# How an antibody Fv meets a CENP-V/GFA domain: mutations at the interface

## The starting design

The target is a CENP-V/GFA domain-containing protein from Aspergillaceae, and the binder is an antibody Fv. Everything here is computed, not measured: the complexes were modelled, and the effects on binding were predicted from those models.

Target sequence: MSFFPTPTSERSTHQGSCHCGAVRFHFSLSPPLSEYPVVNCNCSICSKNGYLLVYPSLKDFTLESGDETIRTHQFGRHQAKHEFCGTCGSSCFIRLVGEDAPSIVAVNVRLLEECDLDKLNYKKVDGRSF

Starting design, heavy chain then light chain: VH: DVQLQESGPSLVKPSQTLSLTCSVTGDIKNIFGLSWIRKFPGNRLEYMGYVEFFGGSLYNPSLKSRISITRDTSKNQYYLDLNSVTTEDTATYYCANMSFGYWGQGTLVTVSA VL: DIVLTQSPATLSVTPGNSVSLSCRASQSVGKFLHWYQQKSHESPRLLIKYTKSRDSGIPSRFSGSGSGTDFTLSINSVETEDFGMYFCQQEGYTPPTFGGGTKLEIK

Modelled complex:
Amino acid sequence: MSFFPTPTSERSTHQGSCHCGAVRFHFSLSPPLSEYPVVNCNCSICSKNGYLLVYPSLKDFTLESGDETIRTHQFGRHQAKHEFCGTCGSSCFIRLVGEDAPSIVAVNVRLLEECDLDKLNYKKVDGRSF
Amino acid sequence: DVQLQESGPSLVKPSQTLSLTCSVTGDIKNIFGLSWIRKFPGNRLEYMGYVEFFGGSLYNPSLKSRISITRDTSKNQYYLDLNSVTTEDTATYYCANMSFGYWGQGTLVTVSA
Amino acid sequence: DIVLTQSPATLSVTPGNSVSLSCRASQSVGKFLHWYQQKSHESPRLLIKYTKSRDSGIPSRFSGSGSGTDFTLSINSVETEDFGMYFCQQEGYTPPTFGGGTKLEIK
């Protein structure tokens, strides 16, 4: 099992922002979001931050603005940076730390523009069993 | 691309610990974590568990009291330990990254007195 | 655990004919159903991911369909290299589970 799917022949493009608009970004996904296994994990950090996660490749992700506004939370082995908007508190991204880390970024789809969250396909992960 | 190779003993006595190694070579940046799967005589496949980049593991509840899956990041190696084996643990053991369809060749482990 | 029931257990076919293999889940797994091929003395080979998406290098004669609890792998114009075992596998729920397999053999 893995948290992120492998690409298919199809892609979709998405834009998003935090509530106040200071953090703006876009990315593309394969498989497209309509077919993507969006991760819904019940662990503490995921529940508290309201994460619904997709994992674009870093080469397919662009932070358009708000780098200076983003703040970070780390814990445990400090291998993941939980990024949120320092102005409005929106939970935005998870970035991986280390030379051996996969070249992906986790994106909270709650921040996407023009996205009907009720129509997405959720993969439920029991993170409390970890 | 990525190659996976299982290694370890082919014969283990009942009550002992089965220990296997999966060695990963190639473009490892696509390897977020690794699973162990086994195939019993009669072609039944069982997912055993997974260890991820952060070191967290997920185990099949049927094995949870006996299994440990770990990673040595410096060696690009993954390990399976299965304690207190019985003849019912005789199977071909695979390591795999199932998201990308990478599987090792498999190694037959026989549990016999 | 989600039980995947594959039918038929064995399917005999003459090369050139088309076949369909069935996989039924004990409860809905959405679209998170994959198909593997395993030939004698080989490792499983990923064929179809997420119900219908062929993995890289898989011939177009393989196709997948279905959703929820009912899934089908179709092979148009079976070739001699296609004989072997076929397994479905779900990842909609933990732990992932496999079907019991369908053996595709020469008639």
């Amino acid at each position: 099992m893995s948290f992120f799917p492998t690409p298919t022949s199809e892609r979709s493009t998405h834009q998003g922002s935090c509530h106040c608009g200071a953090v703006r970004f876009h990315f593309s996904l394969s498989p497209p979001l309509s077919e993507y296994p969006v991760v819904n994990c019940n662990c503490s950090i995921c529940s508290k931050n309201g994460y619904l996660l997709v994992y674009p490749s870093l080469k397919d992700f662009t932070l358009e603005s708000g780098d200076e506004t983003i703040r970070t939370h780390q814990f445990g082995r400090h291998q993941a940076k939980h990024e949120f908007c320092g102005t409005c508190g929106s939970s935005c991204f998870i970035r991986l730390v280390g030379e051996d880390a996969p070249s992906i970024v986790a994106v909270n789809v709650r921040l996407l523009e023009e996205c009907d969250l009720d129509k997405l396909n959720y993969k439920k992960v029991d993170g409390r069993s970890f | 691309d990525v190659q996976l190779q299982e290694s370890g003993p082919s014969l283990v006595k009942p009550s002992q610990t089965l220990s296997l190694t999966c060695s990963v070579t190639g473009d490892i940046k696509n390897i977020f974590g690794l699973s162990w799967i086994r195939k019993f005589p009669g072609n039944r496949l069982e997912y055993m568990g997974y260890v991820e980049f952060f070191g967290g593991s997920l185990y099949n509840p049927s094995l949870k009291s006996r299994i440990s899956i770990t990673r040595d990041t410096s060696k690009n190696q993954y390990y399976l330990d299965l304690n207190s084996v019985t003849t019912e643990d005789t199977a071909t053991y695979y390591c795999a990254n199932m998201s990308f369809g990478y599987w090792g060749q498999g190694t037959l482990v026989t549990v016999s007195a | 655990d989600i039980v995947l029931t594959q039918s038929p257990a064995t399917l005999s076919v003459t090369p050139g004919n088309s076949v369909s293999l069935s996989c039924r889940a004990s409860q809905s797994v959405g679209k998170f159903l994959h198909w593997y091929q395993q030939k004698s003395h080989e490792s499983p080979r990923l064929l179809i991911k997420y119900t219908k998406s062929r993995d890289s290098g898989i011939p177009s004669r393989f196709s997948g369909s279905g959703s929820g609890t009912d899934f089908t792998l179709s092979i148009n114009s079976v070739e001699t290299e296609d004989f072997g075992m076929y397994f479905c596998q779900q990842e909609g729920y933990t732990p992932p589970t496999f079907g019991g397999g369908t053996k595709l053999e020469i008639k």

Residues are numbered sequentially along each chain, not by an antibody scheme. The starting design could not be placed on the target with confidence, so its contacts were unknown. It was the first current lead.

## Heavy-chain H1 and H2 with the light-chain loops

Trial 1 combined heavy-chain I28→L + Y50→N with light-chain S53→L. As a result of these mutations, affinity was predicted to decrease, and the lead stayed. I28 lies in H1, Y50 in H2 and S53 in L2. The largest chemical change was at Y50, where an aromatic ring gave way to a small amide. Neither version had a reliable pose, so no contact explains the result.

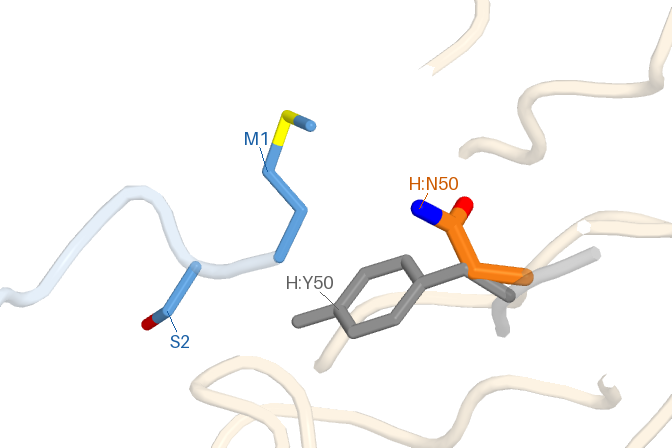
Heavy-chain Y50→N near target M1 and S2, with the old side chain in gray, the new one in orange and target residues in blue. The close-ups each come from a single predicted structure, whose polar contacts are dashed; a bond that most other predictions lack is treated as absent in the text.

Trial 2 combined heavy-chain S35→R + Y50→E with light-chain F32→W + G92→S. With these in place, binding to the target was predicted to be weaker than for the current lead, which was kept. The heavy chain gained two charged side chains, while L1 got a larger aromatic and L3 a small hydroxyl. Again, without a dependable pose, the cause stays open.

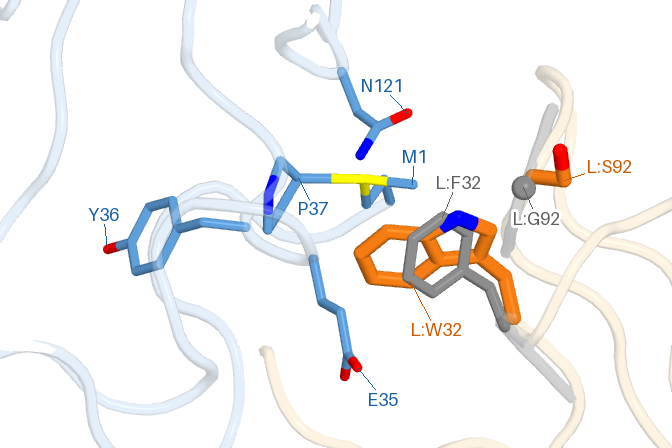
Light-chain F32→W and G92→S near target M1, E35, Y36, P37 and N121, with the old binder laid onto the new pose.

Consider trial 3, heavy-chain Y50→N + F53→L with light-chain F32→Y + G92→L, which was predicted to worsen binding; the lead did not change. In H2, F53 lost its ring but stayed hydrophobic. In the light chain, F32 gained a hydroxyl and G92 a bulky side chain. The model was too uncertain to say which change mattered.

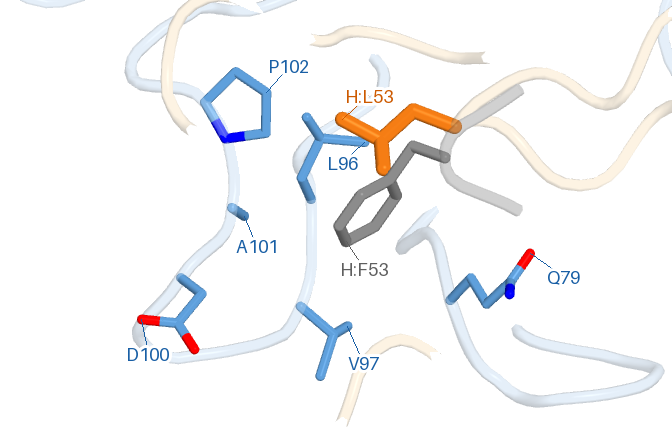
Heavy-chain F53→L near target Q79, L96, V97, D100, A101 and P102.

## Heavy-chain H2 and H3

Trial 4 joined heavy-chain F53→Y + S99→N with light-chain S53→H + Y93→T. My guess, following the prediction, is that this set strengthens binding, and it became the current lead. The new model was clear enough to read. Heavy-chain Y53 packed against target D100 and A101 and hydrogen-bonded to the backbone of A101. In H3, N99 contacted S2, with a further hydrogen bond to the backbone of F4. Light-chain H53 rested on T8 and hydrogen-bonded to E35, while T93 only grazed K124. Polar groups added at three positions probably helped, but the four mutations were not separated.

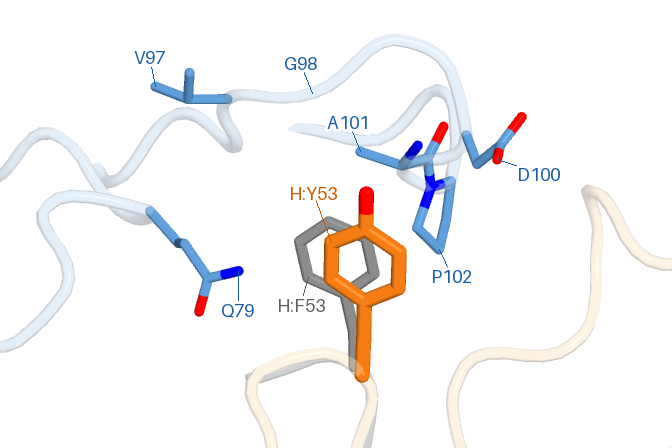
Heavy-chain F53→Y near target Q79, V97, G98, D100, A101 and P102.

Trial 5 paired two H2 mutations, heavy-chain F54→N + L58→Y. As a result, affinity was predicted to increase, and the pair was carried forward. F54 had packed on target Q79 and L96, whereas N54 held nothing steadily. L58 had covered M1 and F130; Y58 kept only F130. Elsewhere, heavy-chain F32 reached A101, R71 formed a salt bridge with D100, and the N99 hydrogen bond moved from S2 to T6, while Y53 lost its hydrogen bond to A101. With contacts both gained and lost, the models do not clearly explain the improvement.

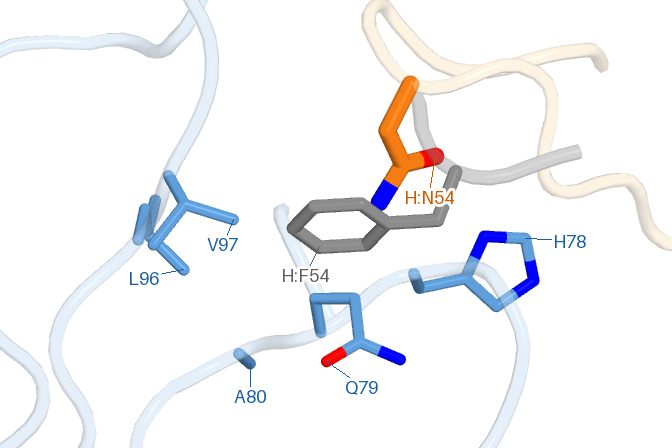
Heavy-chain F54→N near target H78, Q79, A80, L96 and V97.

## Light-chain L3 along the target strand

Trial 6 combined heavy-chain M98→E with light-chain G92→A + T94→E. With these in place, binding was predicted to be weaker than for the current lead, which remained. A92 kept the backbone-to-backbone hydrogen bond that G92 had made with target K124. T94 had made one too, but E94 lost it, touching M1 and V125 and hydrogen-bonding to the backbone of D126 instead. In H3, E98 gained contact with S2. The lost strand pairing at position 94 may have cost more than the new contacts returned.

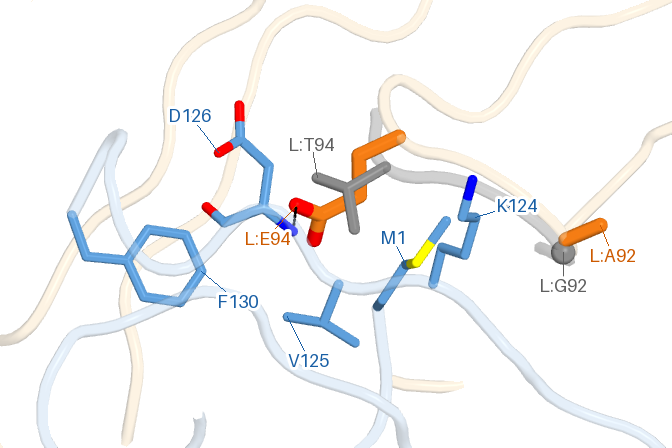
Light-chain T94→E and G92→A near target M1, K124, V125, D126 and F130.

Consider trial 7, heavy-chain G56→I + Y58→N with light-chain G92→S + T94→A, which was predicted to worsen binding and was not adopted. I56 found target H78, and N58 still touched F130. In L3, however, both backbone hydrogen bonds to K124 disappeared: S92 merely brushed K123 and K124, and A94 had no steady contact. Heavy-chain F32 also lost A101. Loss of the L3 pairing is a likely contributor.

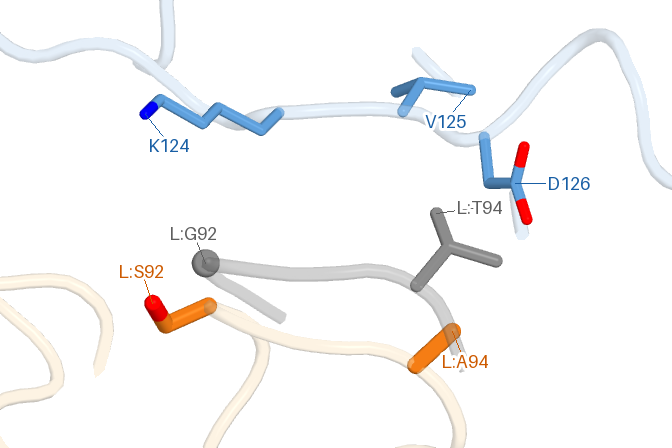
Light-chain G92→S and T94→A near target K124, V125 and D126.

## Heavy-chain aromatics and the loops around them

Trial 8 brought together heavy-chain F32→L + N99→Y and light-chain Y50→H. My guess, again from the prediction, is that the set weakens binding greatly; the lead stood. Before, heavy-chain F32 packed on target F4, A101 and P102, N99 hydrogen-bonded to T6, and light-chain Y50 covered P5 and P37. Afterward no dependable pose remained. Removing two aromatic rings from hydrophobic contacts may have contributed, though the shares cannot be divided.

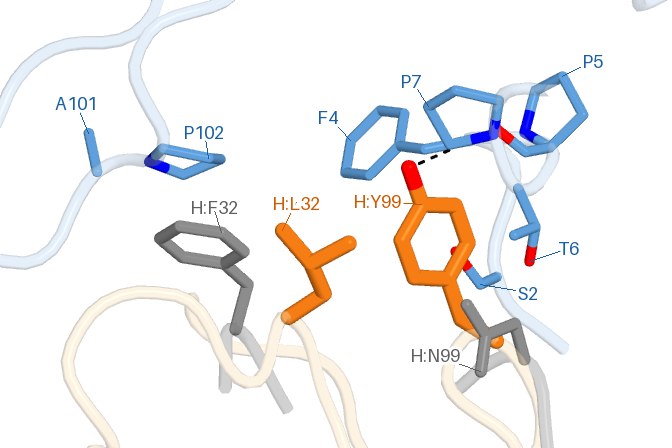
Heavy-chain N99→Y and F32→L near target S2, F4, P5, T6, P7, A101 and P102.

Trial 9 made heavy-chain F32→L + Y53→T + Y58→L and light-chain T93→D. As a result, affinity was predicted to fall sharply, and the lead was unchanged. L32 kept target F4 and P102 but lost A101. Y53 had packed on D100, A101 and P102, while T53 scarcely met P102. L58 still covered F130, and D93 lost the faint touch on K124. New contacts with T6 from heavy-chain F100 and light-chain K49 did not make up the difference. The smaller side chain at heavy-chain 53 is a plausible weak point.

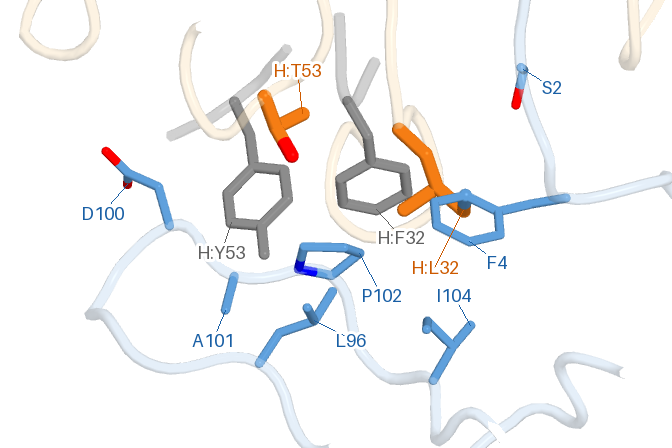
Heavy-chain F32→L and Y53→T near target S2, F4, L96, D100, A101, P102 and I104.

Trial 10 combined heavy-chain N30→K with light-chain T94→E. With both in place, binding was predicted to be weaker than for the current lead, so neither was kept. Position 30 in H1 had no steady target contact before or after. E94 only skimmed S2 and K124, and the backbone hydrogen bond to K124 was gone. That loss is the likeliest visible reason.

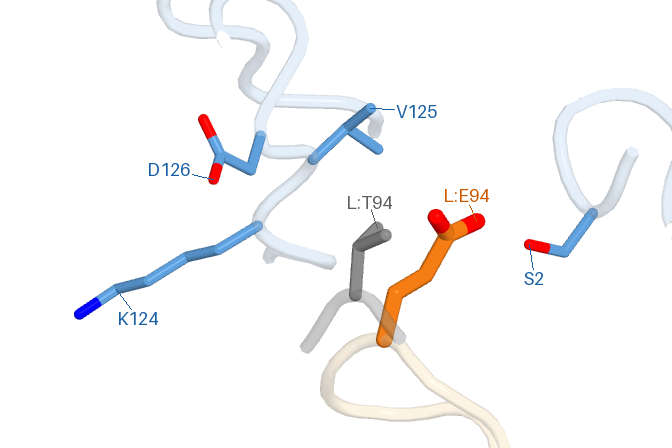
Light-chain T94→E near target S2, K124, V125 and D126.

Consider trial 11, heavy-chain Y53→R + N99→G with light-chain E91→R + G92→L, which was predicted to worsen binding greatly and was dropped. The set replaced Y53's packing, N99's hydrogen bond to target T6, E91's salt bridge with K123 and G92's backbone bond to K124. The variant had no reliable pose. Turning E91 into arginine would set positive charge against positive K123, which may be part of the problem.

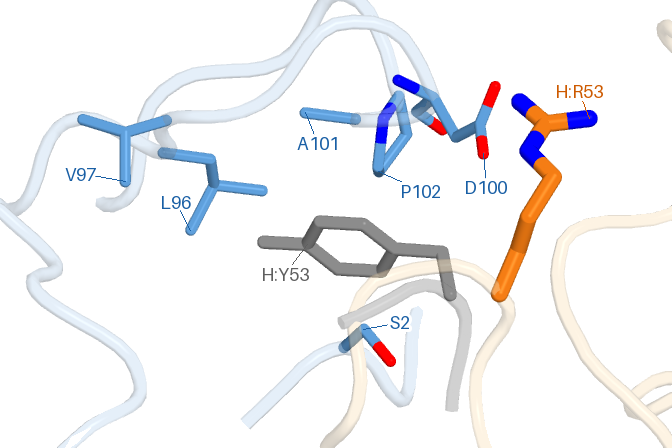
Heavy-chain Y53→R near target S2, L96, V97, D100, A101 and P102, with the variant laid onto the earlier design's pose.

Trial 12 joined heavy-chain Y50→R + Y53→L with light-chain T93→N. My guess, in line with the prediction, is that this weakens binding greatly, and the lead held its place. Y50 had only lightly touched target F3 and F130, and T93 only K124, whereas Y53 had packed firmly on D100, A101 and P102. No trustworthy pose survived. Losing the aromatic ring at 53 may have mattered, but Y50→R could also have done harm.

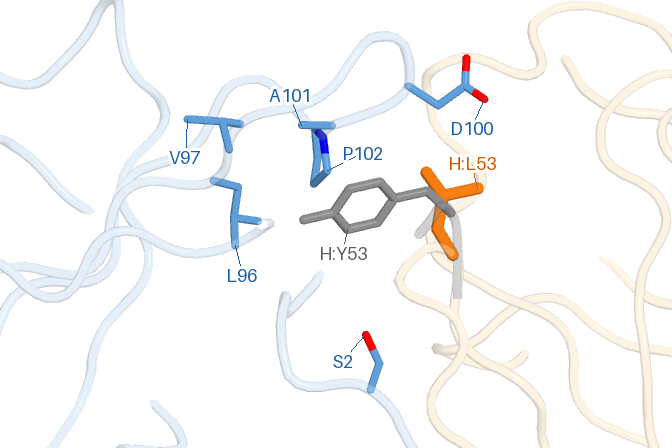
Heavy-chain Y53→L near target S2, L96, V97, D100, A101 and P102.

## The light-chain framework, L1 and L2

Trial 13 paired heavy-chain M98→V with light-chain K49→I. As a result, affinity was predicted to decrease, and the lead stayed. V98 gained packing on target F3. K49, a framework residue, had packed on T6 and hydrogen-bonded to the backbone of P7; I49 kept the packing, but its hydrocarbon side chain cannot hydrogen-bond. L3 also lost both backbone bonds to K124, and heavy-chain F32 lost A101.

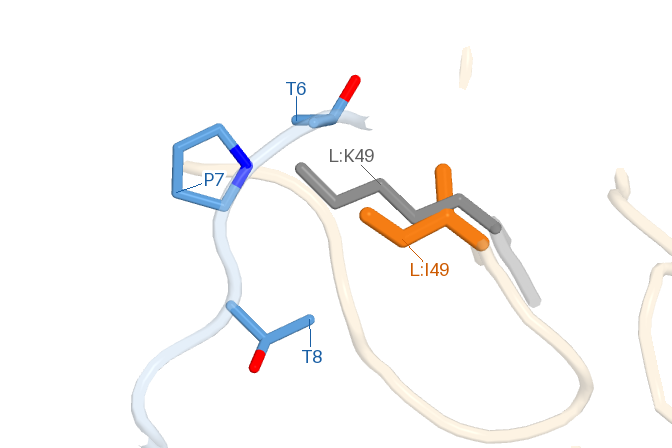
Light-chain K49→I near target T6, P7 and T8.

Trial 14 made three light-chain mutations, F32→L + K52→R + G92→A. With them in place, binding was predicted to be far stronger than for the current lead, and they became the new one. L32 kept target P37, N121 and K123 but gave up Y36 and Y122. K52 had bridged to E35; R52 bridged to both E10 and E35. A92 preserved the backbone bond to K124, and neighboring K31 gained contacts with E35 and N121. Heavy-chain R71 lost its salt bridge with D100. The extra charge pairing at R52 probably helped, although the three were not tested apart.

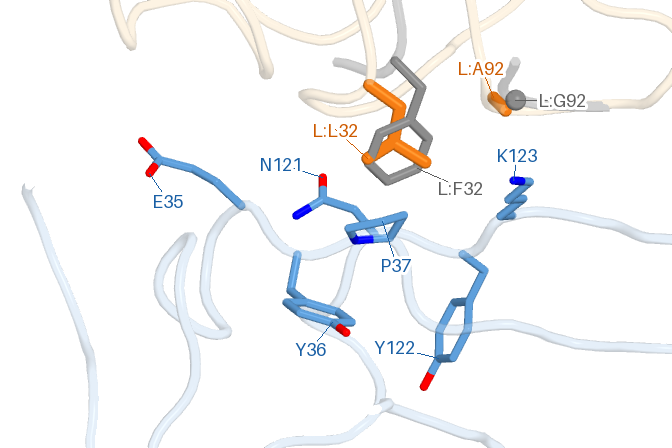
Light-chain F32→L and G92→A near target E35, Y36, P37, N121, Y122 and K123.

Consider trial 15, heavy-chain Y50→F with light-chain K31→Q + L32→G, which was predicted to worsen binding greatly and was set aside. F50 kept Y50's packing on target M1 and F3 and added F130. Q31 still met E35 but lost N121, including a backbone hydrogen bond. G32, with no side chain to pack, gave up P37, N121 and K123. The losses in L1 look the likelier cause.

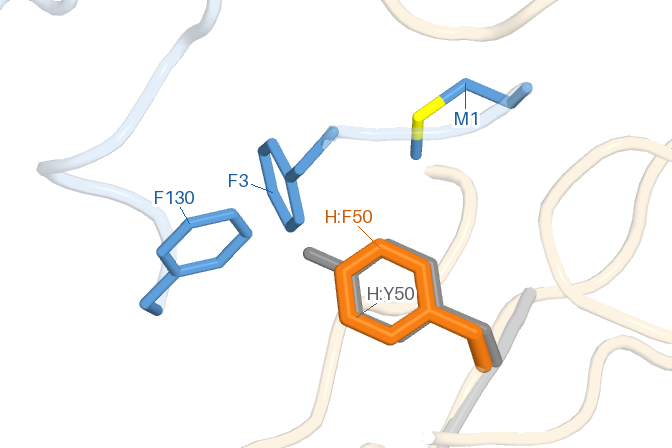
Heavy-chain Y50→F near target M1, F3 and F130.

Trial 16 combined heavy-chain N30→K + M98→E with light-chain R54→L + E91→G. My guess, as predicted, is that the set weakens binding; the lead was retained. Positions 30 and 54 had no steady contact in either version. E98 traded packing on target F3 for a glancing touch on S2. G91 lost E91's salt bridge with K123 and its packing on P37. Removing that charge pairing is a reasonable partial explanation.

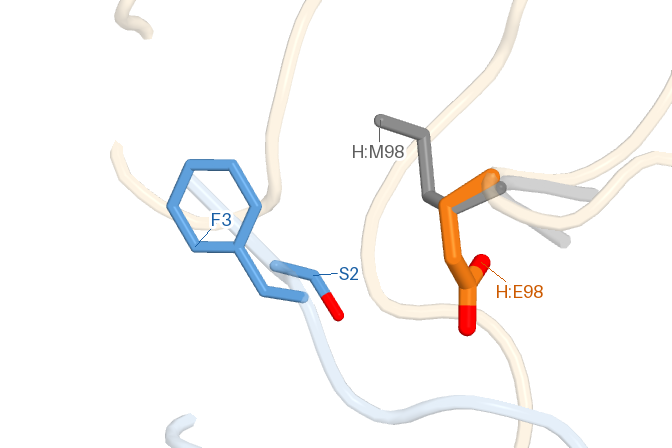
Heavy-chain M98→E near target S2 and F3.

## The final design

The lead from trial 14 finished as the best design, predicted to bind far better than the start, with a confidently modelled interface.

Final design, heavy chain then light chain: VH: DVQLQESGPSLVKPSQTLSLTCSVTGDIKNIFGLSWIRKFPGNRLEYMGYVEYNGGSYYNPSLKSRISITRDTSKNQYYLDLNSVTTEDTATYYCANMNFGYWGQGTLVTVSA VL: DIVLTQSPATLSVTPGNSVSLSCRASQSVGKLLHWYQQKSHESPRLLIKYTRHRDSGIPSRFSGSGSGTDFTLSINSVETEDFGMYFCQQEATTPPTFGGGTKLEIK

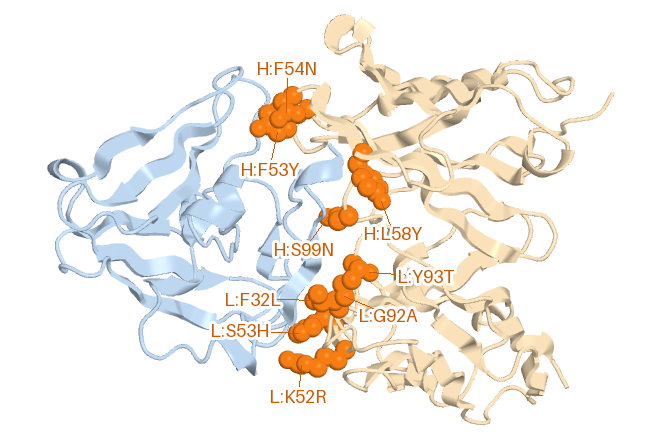
The whole final complex, target in pale blue and binder in pale orange, with side chains that differ from the start shown as orange spheres.

## What this target wants from a binder

The predictions favor aromatic side chains on the heavy chain: F32 and Y53 against target A101 and P102, Y50 over M1 and F3, and Y58 on F130. Every trial that replaced one of these in a lead with a readable pose was predicted to do worse, though always alongside other mutations. Contact alone was no guarantee, since N58 and L58 still touched F130. In H3, N99 suits a hydrogen bond to T6, and M98 is better left hydrophobic than made acidic.

On the light chain, charge should complement the target: R52 faces E10 and E35, and E91 faces K123. H53 adds a hydrogen bond to E35, and K49 one to the backbone of P7. L1 wants K31 beside N121 and a mid-sized hydrophobic residue at 32; glycine there fared badly. Y50 of this chain belongs over the prolines P5, P31 and P37.

L3 needs its backbone free to pair with K124. A92 allowed this, whereas serine at 92 and glutamate or alanine at 94 lost it. What the predictions advise against is positive charge facing K123, small or non-aromatic replacements at heavy-chain 53, and changes that disturb the L3 strand. Because mutations were always tested in groups, these remain leanings, not isolated effects.